# Nanobody mutations against a peptidase C39-like protein

The starting design is a nanobody (VHH) that cannot be placed with confidence on its target, a peptidase C39-like domain-containing protein from the Terrabacteria group. All structures and binding outcomes here are predictions from modelled interfaces, not measurements.

Target sequence, possibly one domain of the protein: MQPTQLAVNLIKQMPELPTGCEITAVTMMLQYAGQPVDKVTLAHEMPYDDSDWNKGFVGDPFTENGDSIYPPALVGLVTKYAGHAVDLSGKSITQLKQFLAEKQHPIVVWVGQFDGFATHALVMTGFDDQQIYYNDCWTGERTFMSTEGFEQIRLKKMKLAISY

Starting nanobody: QVQLQESGGGLVQAGGSLRLSCAASGNTSGLYLMGWYRQAPGKEREFVAAIFDNGYSFYADSVKGRFTISRDNAKNTVYLQMNSLKPEDTAVYYCASADPDYWGQGTQVTVSS

Predicted complex (target, then binder):
Amino acid sequence: MQPTQLAVNLIKQMPELPTGCEITAVTMMLQYAGQPVDKVTLAHEMPYDDSDWNKGFVGDPFTENGDSIYPPALVGLVTKYAGHAVDLSGKSITQLKQFLAEKQHPIVVWVGQFDGFATHALVMTGFDDQQIYYNDCWTGERTFMSTEGFEQIRLKKMKLAISY
Amino acid sequence: QVQLQESGGGLVQAGGSLRLSCAASGNTSGLYLMGWYRQAPGKEREFVAAIFDNGYSFYADSVKGRFTISRDNAKNTVYLQMNSLKPEDTAVYYCASADPDYWGQGTQVTVSS
């Protein structure tokens, strides 16, 4: 499988979105898709719900009291801007690498127990034989970790993932 | 704290079926996403299927079309219906929740050829 690295813009979630990691990650992915969107606009446009992460963001992402949003709730927003959405939840890391290499699209992934969060979102931007490359909107870094390490943090969130 | 208890494992011939159950007890509020993993001897644990509290579900490609995950929120129980079983499905099957991260003790499924 051919090594891949995609030039995805890096966007920090702070200061505007203390709990908006998912929508900031989606913003990075949609900018890569060529869409002139920003994280605050998308944070207002995404669906909200009182209690169901599959229907919308629970809480307020502009404060520290936000909770989360999951791929089913984001399908509509991603489809609006990118023309379609692909729910990659449950896919193995080999399948994500294949998708990234074949489609040349970054992937928003959910991870657990990472960066001090029970639930966090990263943008998978590439891989080589040993490493997964990703953008982290919390730390503000383009970085990498071992494939095994990346899979361990994904397992904590049932391998939830979305692309276009 | 939440306890997850699997049941329904056993020995079955290839082509057969089993139904696994996972009963959650304790403080079960907030169990939005639950699922099943499996681990065969000498292999890493792998994802099988997951289901949200509203019924939306998703599967590993290796089991799609053969396995069905469901849940009964009133009983705090998640089920895995496994049809058309193959020897490669032999593993210990673990029930799990995502955030908070709870795991069951596992139930053995053995599929003979």
């Amino acid at each position: 499988m051919q090594p891949t690295q995609l030039a995805v813009n890096l966007i920090k979630q702070m200061p505007e979105l203390p709990t908006g990691c998912e929508i900031t990650a989606v913003t990075m992915m949609l900018q890569y898709a060529g869409q002139p969107v920003d994280k605050v606009t998308l944070a207002h446009e995404m669906p909200y719900d009182d209690s169901d992460w599959n229907k919308g963001f629970v809480g307020d992402p502009f404060t520290e009291n936000g909770d989360s949003i999951y791929p089913p709730a984001l399908v509509g927003l991603v489809t609006k801007y990118a023309g379609h959405a692909v729910d990659l939840s449950g896919k193995s890391i080999t399948q994500l690498k294949q998708f990234l290499a074949e489609k040349q699209h970054p992937i928003v992934v959910w991870v657990g127990q990472f960066d001090g969060f029970a639930t966090h979102a990263l943008v998978m931007t590439g891989f080589d034989d040993q490493q997964i490359y990703y953008n982290d909107c919390w730390t503000g870094e383009r970085t990498f970790m071992s494939t095994e390490g990346f899979e361990q943090i994904r397992l904590k969130k049932m391998k939830l993932a979305i692309s276009y | 704290q939440v306890q997850l208890q699997e049941s329904g494992g056993g020995l079955v011939q290839a082509g057969g079926s089993l139904r696994l159950s996972c009963a959650a007890s304790g403080n079960t509020s907030g169990l939005y996403l639950m699922g099943w993993y499996r681990q065969a001897p000498g292999k890493e644990r792998e994802f099988v299927a997951a289901i949200f509290d509203n019924g939306y579900s998703f599967y590993a490609d290796s089991v799609k079309g053969r396995f069905t995950i469901s849940r009964d929120n009133a009983k705090n129980t998640v089920y895995l219906q496994m049809n058309s079983l193959k020897p490669e499905d032999t593993a210990v099957y673990y029930c799990a929740s995502a955030d908070p991260d709870y795991w069951g003790q596992g139930t053995q499924v053995t599929v003979s050829s």

Residues are numbered sequentially along each chain, without an antibody numbering scheme. Each candidate mutates the best binder so far, called the baseline, and is compared with it.

## L33→Y

What happens when leucine in CDR1 becomes a larger, aromatic tyrosine?

Prediction: L33→Y is predicted to impair binding. Neither version has a reliable position on the target, so contacts cannot explain the difference. The starting design remains the baseline.

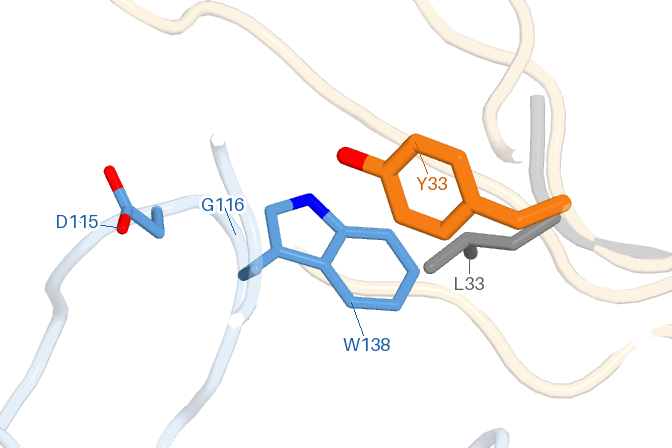
L33→Y near target D115, G116 and W138, with the old binder laid onto the new pose, the old side chain gray, the new one orange and target residues blue. The close-ups each come from a single predicted structure, whose polar contacts are dashed; the description keeps to bonds found in a majority of the models.

## L33→I

How does isoleucine, an isomer of leucine, fare at the same position?

Prediction: This mutation is also expected to impair binding, so L33 stays. Isoleucine keeps the hydrophobic character but branches closer to the backbone. With the pose still uncertain, the cause is unresolved.

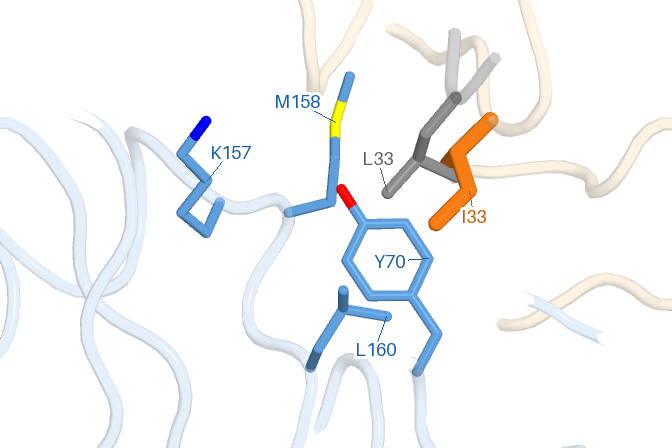
L33→I with target Y70, K157, M158 and L160.

## S97→T and D101→G

What follows from adding a methyl group at position 97 and removing the acidic side chain at 101, both in CDR3?

Prediction: Together, S97→T and D101→G impair predicted binding, and neither is kept. The binder still lacks a dependable placement, and the effects of the two mutations cannot be separated.

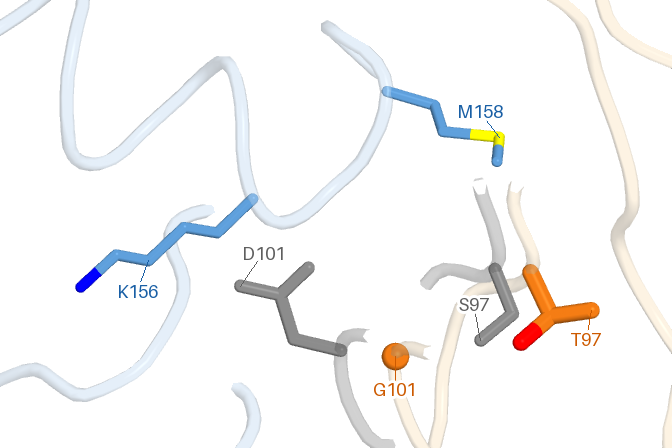
S97→T and D101→G with target K156 and M158.

## Y32→M and P100→Y

How does the binder respond to methionine in CDR1 combined with tyrosine in CDR3?

Prediction: Y32→M with P100→Y is predicted to improve binding greatly, and this candidate becomes the baseline.

A well-defined pose now emerges. Binder M32 rests against target D52 and W53, while binder Y100 contacts the same tryptophan and hydrogen-bonds to target D67. Flexible methionine and aromatic tyrosine plausibly suit the broad tryptophan ring, and losing proline may let CDR3 reshape. The gain belongs to the pair, since neither mutation is tested alone.

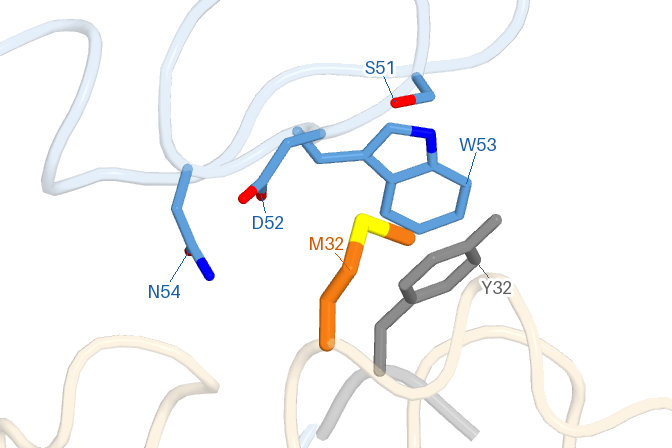
Y32→M with target S51, D52, W53 and N54.

## A96→I

What does a bulkier side chain do at the base of CDR3?

Prediction: A96→I sharply impairs modelled binding and is dropped. Alanine only grazes target M158, and with isoleucine the pose becomes uncertain. A small residue may be needed here to support the loop's shape.

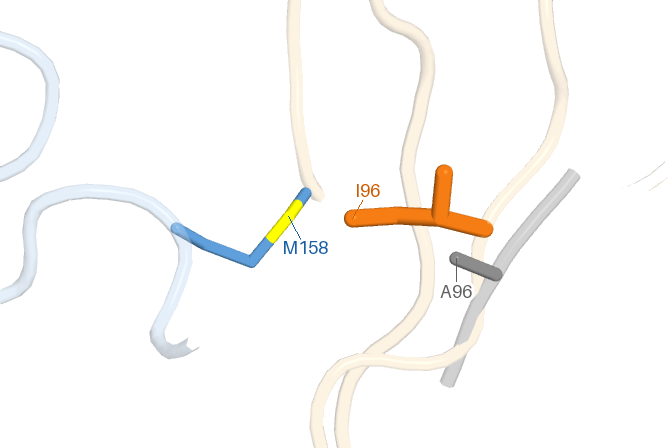
A96→I with target M158.

## M34→Y

What if a rigid ring replaces this flexible CDR1 methionine?

Prediction: Binding is predicted to be much impaired by M34→Y, so the baseline keeps M34. Both residues make only marginal contact with target M158, which does not explain the loss. This position usually faces into the nanobody core, where tyrosine might disturb packing.

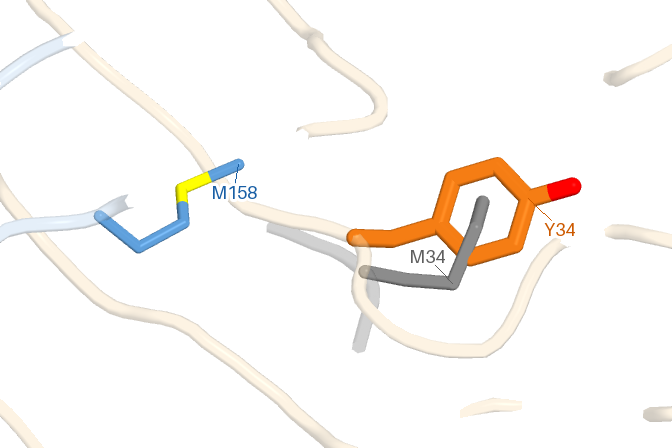
M34→Y with target M158.

## F52→I

How does an aliphatic side chain compare with an aromatic one in CDR2?

Prediction: F52→I is expected to impair binding severely, and F52 is retained. Phenylalanine lies against target N54, Y70 and P72, whereas the isoleucine candidate has no trustworthy pose. A flat ring probably fits the tyrosine and proline surfaces better than a shorter, branched chain.

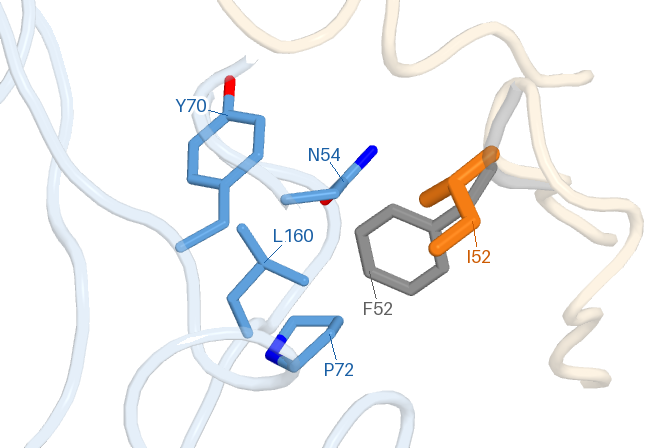
F52→I, with the variant laid onto the earlier design's pose, beside target N54, Y70, P72 and L160.

## D53→E

What comes of lengthening this acidic CDR2 side chain by one carbon?

Prediction: D53→E strongly impairs computed binding and is discarded. Binder D53 hydrogen-bonds to target N54 but sits near the negative charge of target D52. Glutamate loses the bond while remaining near that charge, apparently keeping the repulsion without the compensation.

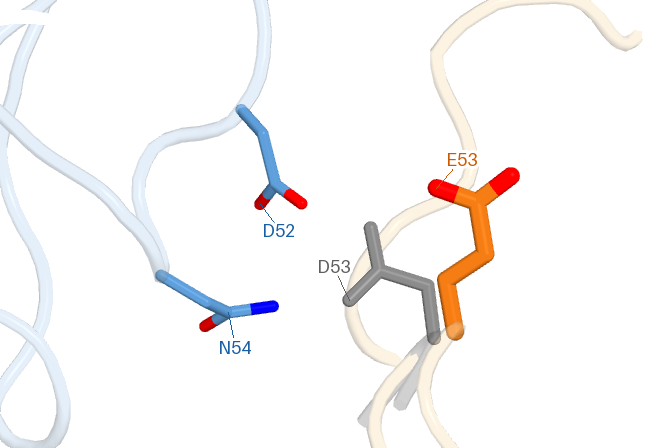
D53→E with target D52 and N54.

## D53→N

What comes of exchanging the same acid for a neutral amide?

Prediction: D53→N is predicted to improve binding and joins the baseline.

Asparagine preserves the hydrogen bond to target N54 and adds one to target D52. It has about the reach of aspartate, but carries no charge and can donate hydrogen bonds. This likely turns a repelling neighbour into a partner.

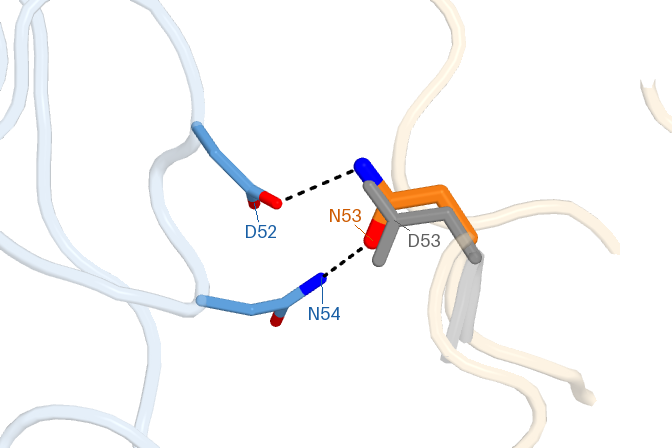
D53→N with target D52 and N54.

## F58→R

How does a positive charge fare in place of this CDR2 ring?

Prediction: With F58→R, predicted binding is heavily impaired, so F58 stays. Phenylalanine covers target S89, G90, M158 and L160, while arginine leaves the binder without a clear placement. This uncharged, partly hydrophobic patch probably offers little in return for burying a charge.

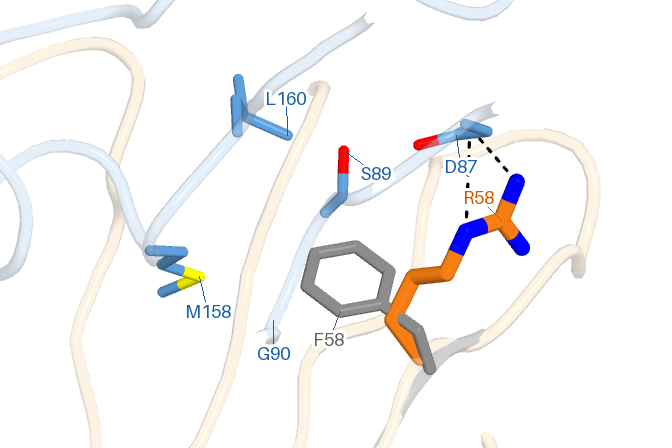
F58→R with target D87, S89, G90, M158 and L160.

## N53→I

What happens when position 53 in CDR2 turns hydrophobic?

Prediction: N53→I is predicted to impair binding greatly, and asparagine remains. The hydrogen bonds to target D52 and N54 give way to faint contact. Isoleucine is also neutral, so removing the original charge seems insufficient without a polar group of suitable reach.

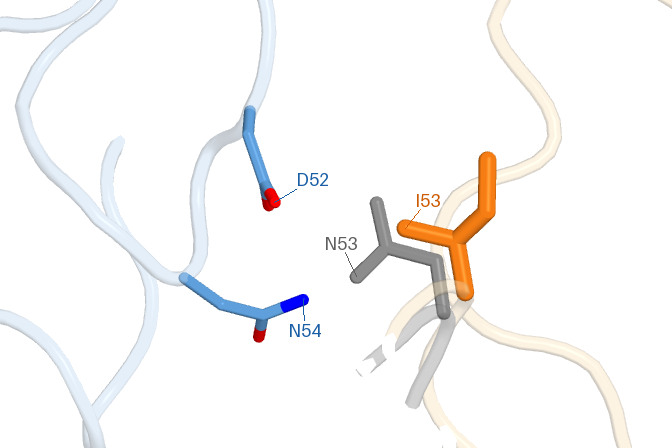
N53→I with target D52 and N54.

## A98→L

What does a larger hydrophobic residue do within CDR3?

Prediction: A98→L impairs modelled binding by a wide margin and is not carried forward.

Binder A98 nestles against target K157 and M158, with a backbone hydrogen bond to K157. Leucine also reaches target W53 and Y70, but that backbone bond disappears, as does the hydrogen bond from binder D99 to target Y70. The added bulk may displace the loop, costing more than the extra packing provides.

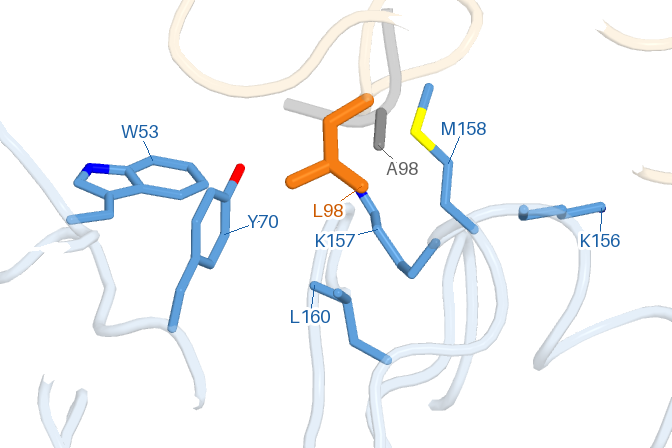
A98→L with target W53, Y70, K156, K157, M158 and L160.

## Y100→F

What changes when this CDR3 tyrosine loses its hydroxyl?

Prediction: Y100→F leaves predicted binding essentially unchanged, and the baseline keeps tyrosine. In this baseline, binder Y100 leans on target W53. Phenylalanine makes no consistent target contact, and binder D99 also loses its packing against W53. The contacts do not explain why these losses matter so little.

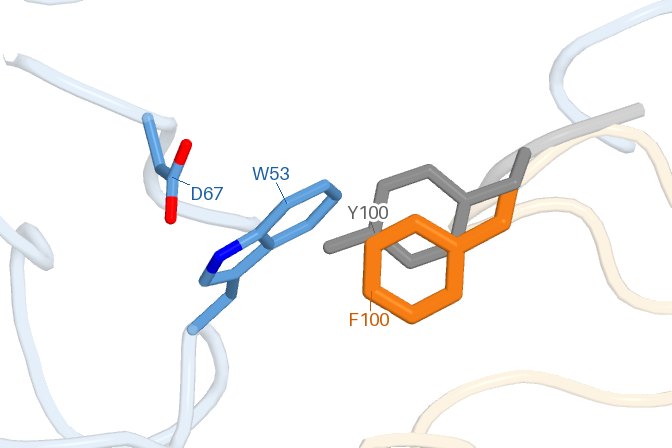
Y100→F with target W53 and D67.

## A50→L

What if leucine takes the place of this CDR2 alanine?

Prediction: A50→L is predicted to impair binding severely, so the baseline keeps A50. Alanine sits against target M158, whereas the leucine candidate cannot be reliably positioned. The space beside the methionine may fit a methyl group but little more.

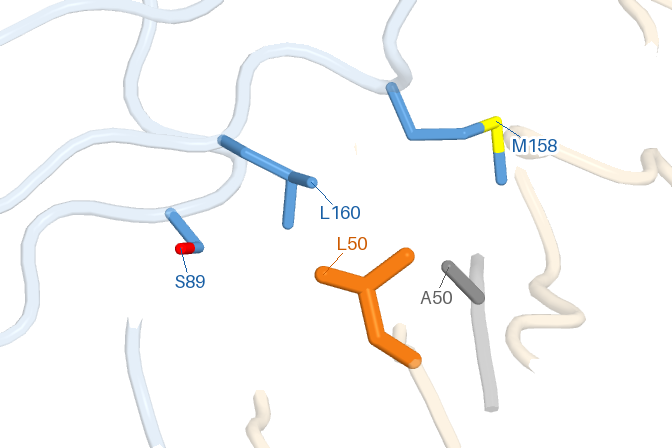
A50→L with target S89, M158 and L160.

## D101→L

How does leucine compare with aspartate near the end of CDR3?

Prediction: D101→L is expected to improve binding, making this candidate the baseline.

Aspartate forms a salt bridge with target K156, whereas leucine packs against target Q113, A118 and K156. Elsewhere, binder D99 gains a backbone hydrogen bond to target K157, and binder F58 loses its packing with target M158. Surface salt bridges compete with water, so covering the alanine and the lysine's hydrocarbon stem may be worth more here. Glycine, tried earlier alongside S97→T, has no side chain to offer such packing.

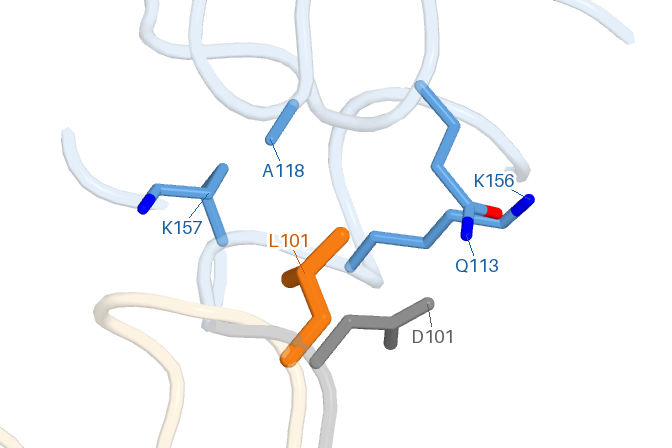
D101→L with target Q113, A118, K156 and K157.

## The resulting design

The best design overall carries Y32→M, D53→N, P100→Y and D101→L. It has a confidently modelled interface and is predicted to bind far better than the starting nanobody.

Final sequence: QVQLQESGGGLVQAGGSLRLSCAASGNTSGLMLMGWYRQAPGKEREFVAAIFNNGYSFYADSVKGRFTISRDNAKNTVYLQMNSLKPEDTAVYYCASADYLYWGQGTQVTVSS

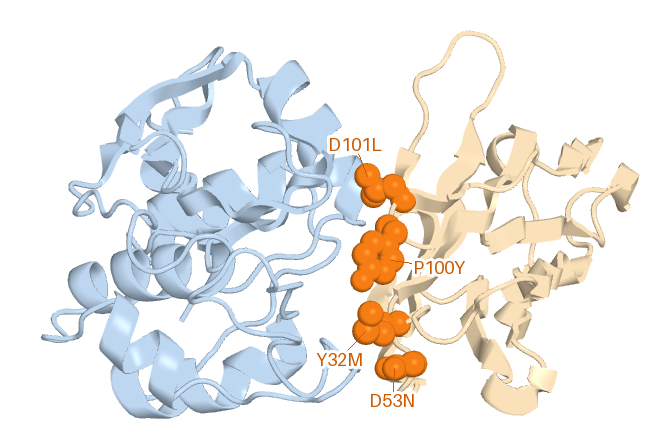
The whole final complex, with the target pale blue, the binder pale orange and side chains that differ from the start as orange spheres.

## What this target wants from a binder

The predictions favor hydrophobic and aromatic coverage around target Y70, M158 and L160. Binder L33, A50, F52 and F58 supply it, joined by framework Y37 and F47. Against target W53, they favor binder M32 and Y100 as a pair, although phenylalanine does about as well at 100.

At binder position 53, the preference is for a short, neutral amide that hydrogen-bonds to target D52 and N54. In CDR3, it is for a small A98, the hydrogen bonds from D99 to target Y70 and K157, and a hydrophobic L101 beside target A118 and K156.

The predictions argue against added bulk at binder positions 34, 50, 96 and 98, tyrosine or isoleucine at 33, and acidic or hydrophobic residues at 53. They also favor keeping the rings at 52 and 58 over isoleucine and arginine, respectively.